# Side-chain swaps in a nanobody against a DnaB-like domain

The target was a DnaB-like helicase N-terminal domain-containing protein from Erwiniaceae, possibly represented here by a single domain. The binder was a 113-residue nanobody, numbered sequentially rather than by an antibody scheme. All structures and binding effects came from prediction, not laboratory measurement.

Target sequence: MKKIIVPVSTDAMSRLDLERTIEGDLIEAILDSESFDEMCHRGIFERLNGALDINIDDYEDERITEAANLRVAREIISLEAEGLGEDNNIVQLLTMVDKAIEYDTGVFFFF

Starting nanobody: EVQLVESGGGVVQPGGSLRLSCVASRISLAGAVMAWYRQTPGNQRDWLATITSSDDTIYADSVKGRFTVSRDNAKNTVYLQMNSLRPEDTALYYCRDVRYNYWGQGTLVTVSS

The site was largely helical. The target's Ala51, Leu52, Val72 and Ile76 offered a nonpolar surface, accompanied by the charged Glu46, Arg47, Arg71 and Glu75. The nanobody met it with its three CDR loops and framework residues Tyr37 and Trp47. Each mutant was compared with the parent, meaning the best design up to that point.

## R96Y/R99E

For R96Y/R99E, expected binding was far weaker than the parent's. In CDR3, Arg96 had formed a salt bridge with the target's Glu46, while Arg99 had packed against Leu79 and made a backbone hydrogen bond to Arg47. No reliable pose emerged. Removing both positive charges and adding a negative one probably suited this acidic target poorly.

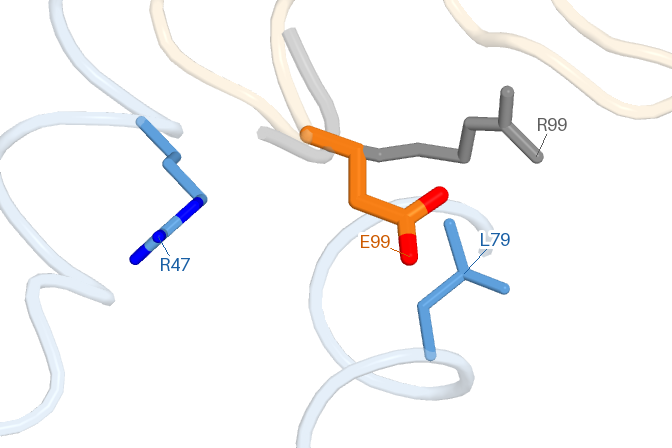
R99E is shown with target Arg47 and Leu79, the old side chain in gray, the new in orange and target residues in blue. Here and below, any dashes link polar atoms that lie close in one sampled model; the discussion ignores those that don't recur across predictions.

## G31L/I58L

G31L/I58L left the predicted hold on the target much looser. Gly31 in CDR1 had only grazed the target, whereas Ile58 in CDR2 had rested against its Leu52, Ala68, Asn69 and Val72. Leucine branches farther from the backbone than isoleucine and may have fitted badly, but without a dependable pose neither swap could be singled out.

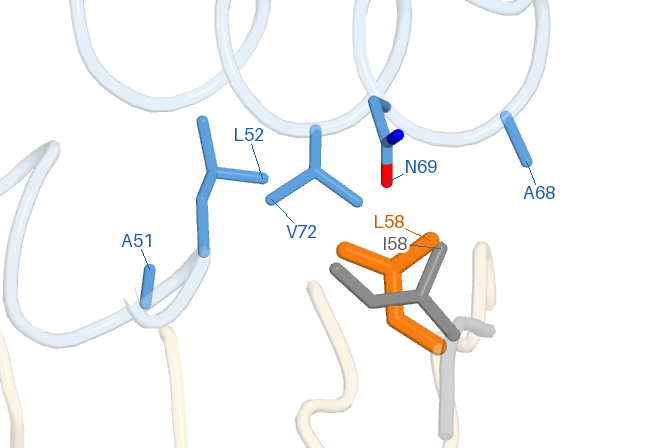
I58L is shown with target Ala51, Leu52, Ala68, Asn69 and Val72.

## T50M/S53K

T50M/S53K presumably made a far inferior binder. In CDR2, Thr50 had hydrogen-bonded to the target's Ala51 backbone, and Ser53 to its Glu75 through both side chain and backbone. The nanobody shifted to another pose, in which both new residues scarcely reached the target. Long side chains apparently could not replace these short hydroxyl-bearing ones.

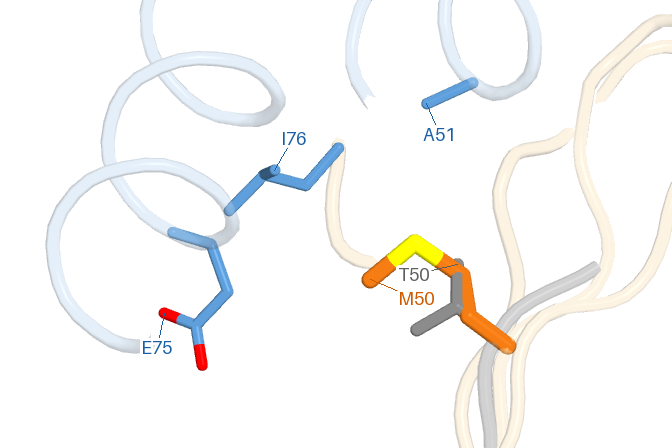
T50M is shown with target Ala51, Glu75 and Ile76, the old binder superimposed on the new pose.

## I58L/R99G

Modeling suggested that I58L/R99G greatly loosened binding. The mutant could not be placed with confidence. Besides reshaping the side chain beside the target's Val72, it removed the one that had lain against Leu79, and glycine may have made CDR3 more flexible.

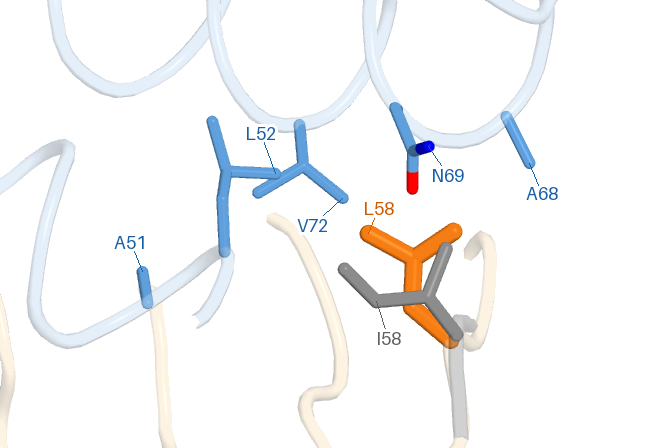
I58L is shown with target Ala51, Leu52, Ala68, Asn69 and Val72, superimposed on the parent's pose.

## S54R/I58M

S54R/I58M brought a large predicted loss of affinity. Ser54 in CDR2 had only brushed the target's Glu75, so the well-packed Ile58 was the likelier source of trouble. Flexible, unbranched methionine might fill its place poorly, although no trustworthy pose was available to show this.

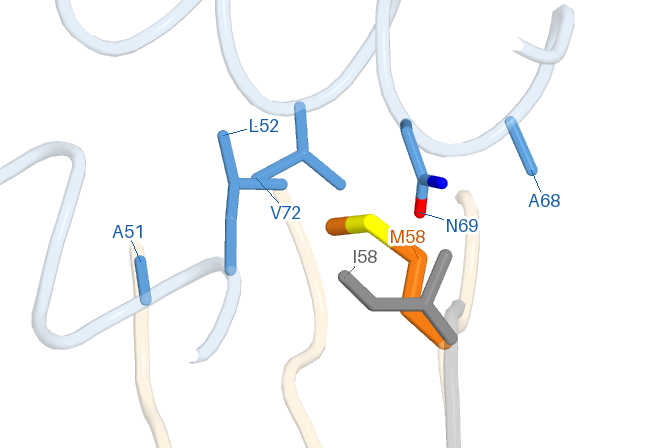
I58M is shown with target Ala51, Leu52, Ala68, Asn69 and Val72, superimposed on the parent's pose.

## A32Y/T50V

For A32Y/T50V, computed binding fell far below the parent's. The pose was uncertain. Valine resembles threonine in shape but lacks the hydroxyl to bond with the target's Ala51 backbone. Tyrosine also added bulk in CDR1, where Ala32 had just skimmed Glu75, and either change could have been responsible.

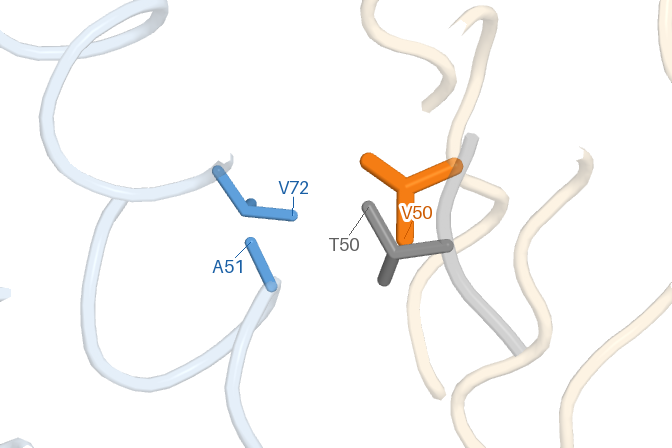
T50V is shown with target Ala51 and Val72.

## D56V/N101R

D56V/N101R was expected to bind much more weakly. Asp56 in CDR2 had packed against the target's Arg71 and formed a salt bridge that valine cannot make. Asn101 in CDR3 had made only glancing contact with Glu46. No convincing pose showed whether arginine reached that acid.

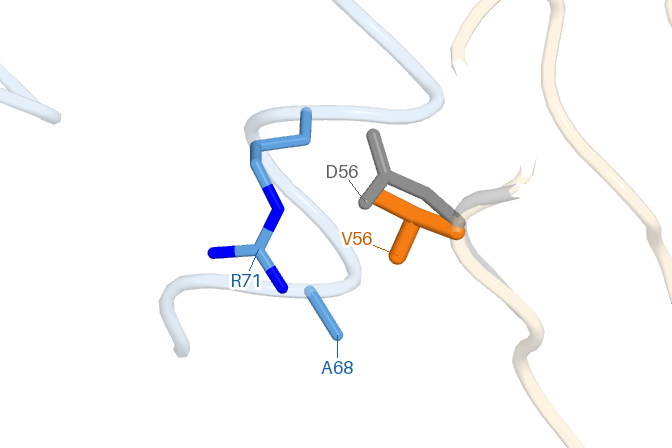
D56V is shown with target Ala68 and Arg71, superimposed on the parent's pose.

## T57A/I58T

T57A/I58T left the modeled grip far looser. CDR2 position 57 hardly met the target's Ala68 before or after. Thr58 hydrogen-bonded to Asn69 but gave up isoleucine's packing. In CDR3, Arg99 gained a salt bridge to Glu82, while Arg96 lost its bridge to Glu46 and Val98 its backbone bond to Arg47. The new polar contacts apparently did not repay the losses.

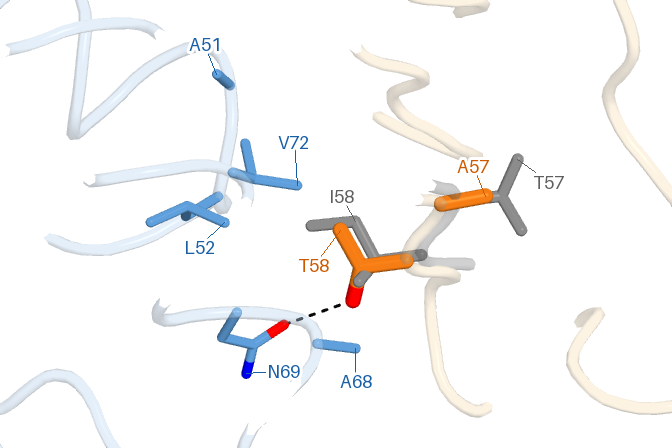
T57A/I58T is shown with target Ala51, Leu52, Ala68, Asn69 and Val72.

## S54R/V98F

S54R/V98F presumably made a superior binder, and it became the parent. In CDR3, Phe98 kept valine's backbone bond to the target's Arg47 and its packing on Arg47, Ala51 and Ile76, and also reached Gly50. Having no side chain, a helical glycine leaves room for a ring to lie close.

Arg54, like serine, only grazed Glu75. Arg99 exchanged its backbone bond to Arg47 for a salt bridge to Glu82, and Ile58 lost its packing on Asn69. The contacts pointed to phenylalanine, although this mutant did not separate the swaps.

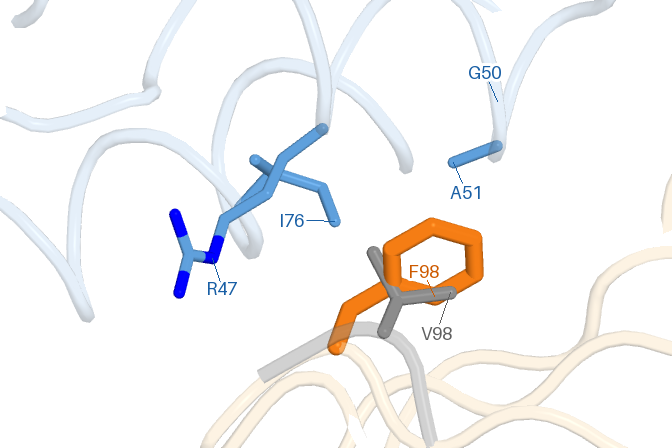
V98F is shown with target Arg47, Gly50, Ala51 and Ile76.

## R54M/F98Y

The modeled complex indicated that R54M/F98Y sharply weakened binding. The pose changed: Tyr98 left phenylalanine's site to pack on the target's Leu52 and hydrogen-bond to Asn69, while Met54 lay marginally near Glu46. The added hydroxyl may have been unwelcome at the old site, though arginine's charge was lost too.

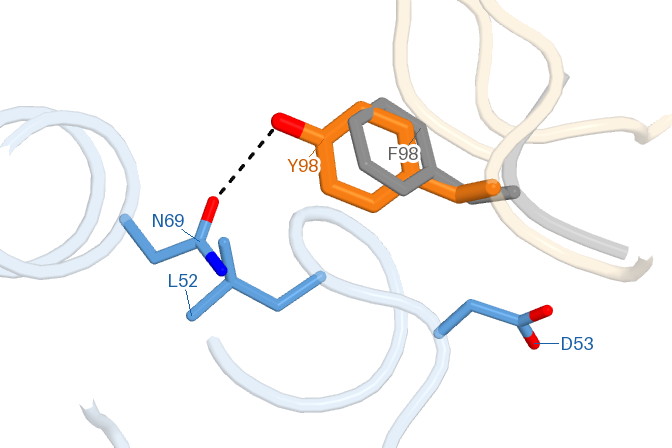
F98Y is shown with target Leu52, Asp53 and Asn69, the old binder superimposed on the new pose.

## G31E/I58V

G31E/I58V gave a predicted affinity gain, and both swaps were carried forward. Val58 kept the packing on the target's Ala68 and Val72, giving up Leu52 but reaching Asn69. The binder's Trp47 gained packing on Ala51, while Thr52 lost it on Glu75. Valine preserves isoleucine's branching near the backbone, and its smaller size may have let the nanobody settle differently. Glu31 only skirted Glu75 and Leu79, so its contacts explained little.

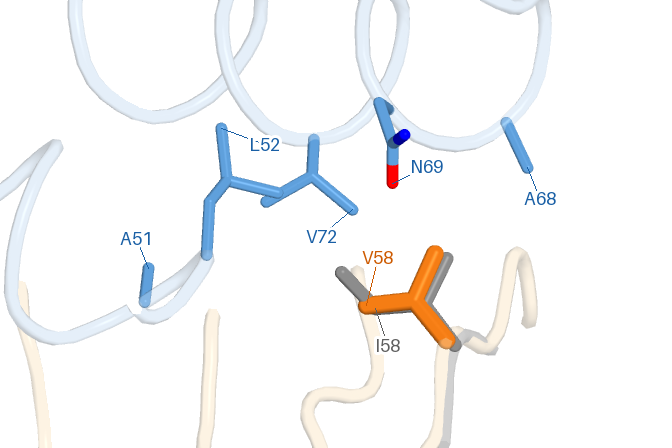
I58V is shown with target Ala51, Leu52, Ala68, Asn69 and Val72.

## T52K/N101D

For T52K/N101D, the prediction was a large loss relative to the parent. No credible pose was found. Thr52 in CDR2 had sat against the target's Val72, a nonpolar neighbor likely to suit lysine poorly. Asn101 had by now packed on Arg47, and aspartate there risked repulsion from the adjacent Glu46.

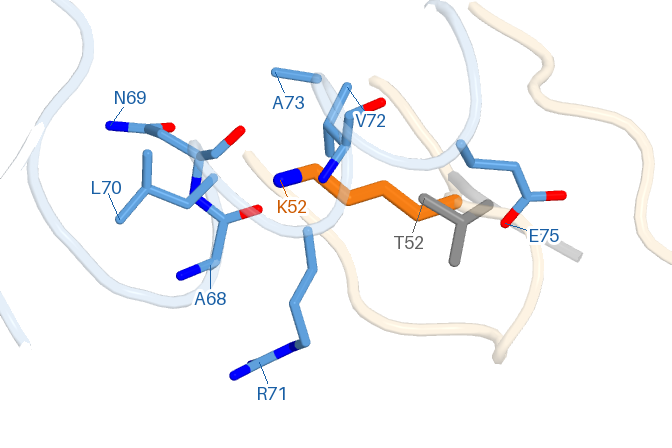
T52K is shown with target residues Ala68 through Ala73 and Glu75, superimposed on the parent's pose.

## V58L/R99G

Expected binding for V58L/R99G was far weaker than the parent's. Leu58 still met the target's Ala68 and Val72 but not Asn69. Gly99 forfeited the Glu82 salt bridge and the packing on Leu79. The disturbance seemed to spread, since the binder's Trp47 lost its bond to Ala51, and Thr50 and Phe98 drew away from Val72 and Ile76, respectively.

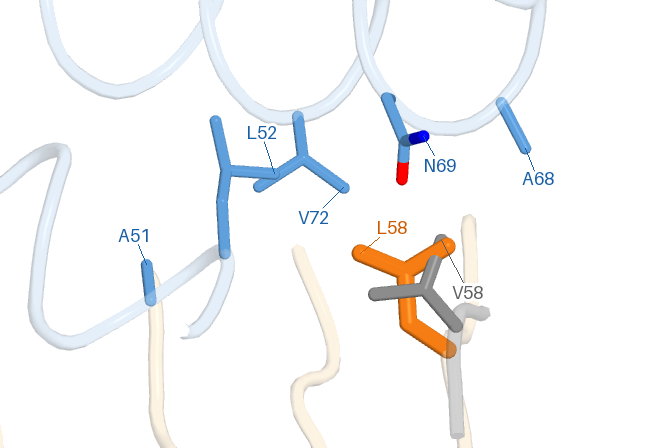
V58L is shown with target Ala51, Leu52, Ala68, Asn69 and Val72.

## S53N/N101P

S53N/N101P left the computed hold much looser. The mutant had no well-defined pose. Asparagine may have been too long to reproduce serine's bonds to the target's Glu75, while proline could have distorted CDR3 beside Arg47.

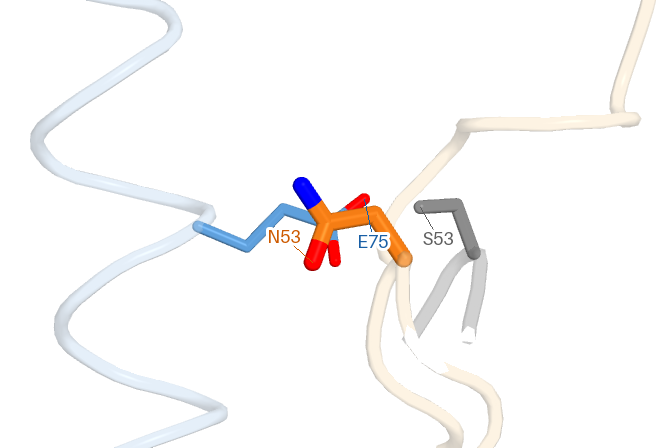
S53N is shown with target Glu75, superimposed on the parent's pose.

## F98V/N101D

F98V/N101D presumably made an inferior binder. Val98 still packed on the target's Arg47 and Ala51, but lost Gly50, Ile76 and the backbone bond to Arg47. Asp101 made no lasting contact, and Thr50 left Val72. Thr52 gained packing and a hydrogen bond with Glu75, and Arg99 regained its backbone bond to Arg47, apparently without compensating. This supported a role for the ring, although Asp101 may have shared the blame.

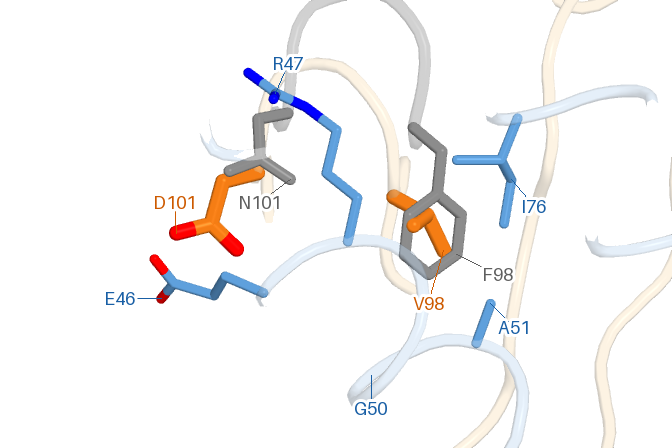
F98V/N101D is shown with target Glu46, Arg47, Gly50, Ala51 and Ile76.

## V58D/R99V

Modeling suggested that V58D/R99V severely loosened binding. No reliable pose remained. Aspartate put a charge where valine had met the target's nonpolar Ala68 and Val72, and Val99 could not pair with Glu82.

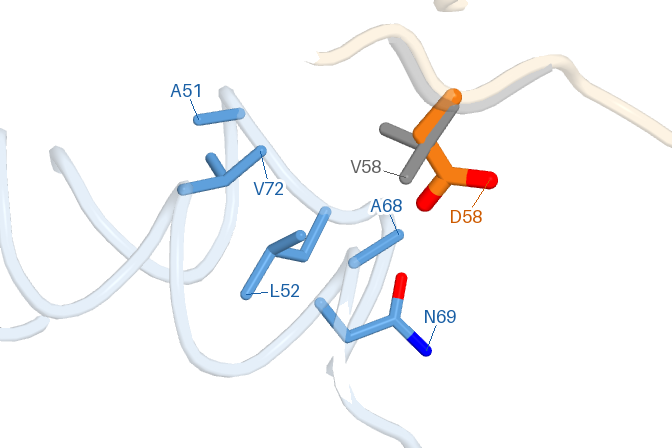
V58D is shown with target Ala51, Leu52, Ala68, Asn69 and Val72, superimposed on the parent's pose.

## What the target wants

The best design carried G31E/S54R/I58V/V98F. It had a confidently modeled interface and was predicted to bind far better than the starting nanobody.

Final nanobody: EVQLVESGGGVVQPGGSLRLSCVASRISLAEAVMAWYRQTPGNQRDWLATITSRDDTVYADSVKGRFTVSRDNAKNTVYLQMNSLRPEDTALYYCRDFRYNYWGQGTLVTVSS

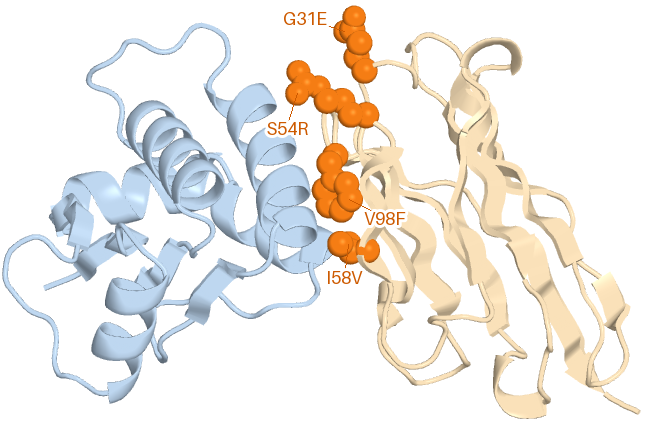
The final complex is shown with the target in pale blue, the binder in pale orange and the changed side chains as orange spheres.

Because swaps came in pairs, single-position preferences remained inferences. The predictions favored phenylalanine at binder position 98, against the target's Gly50, Ala51 and Ile76, and a compact, β-branched nonpolar residue at 58, against Ala68 and Val72. They favored keeping the binder's Arg96, Arg99 and Asp56 opposite Glu46, Glu82 and Arg71, respectively, and the small Thr50, Thr52 and Ser53 against Ala51, Val72 and Glu75. The binder's Val33, Tyr37 and Trp47 also supported the interface but were never varied, while Glu31 and Arg54 stayed peripheral.

The predictions disfavored mutants with leucine, methionine or polar residues at 58, tyrosine at 98, longer side chains at 50, 52 or 53, no hydroxyl at 50, a replacement for Asn101, or the loss of a salt-bridging side chain.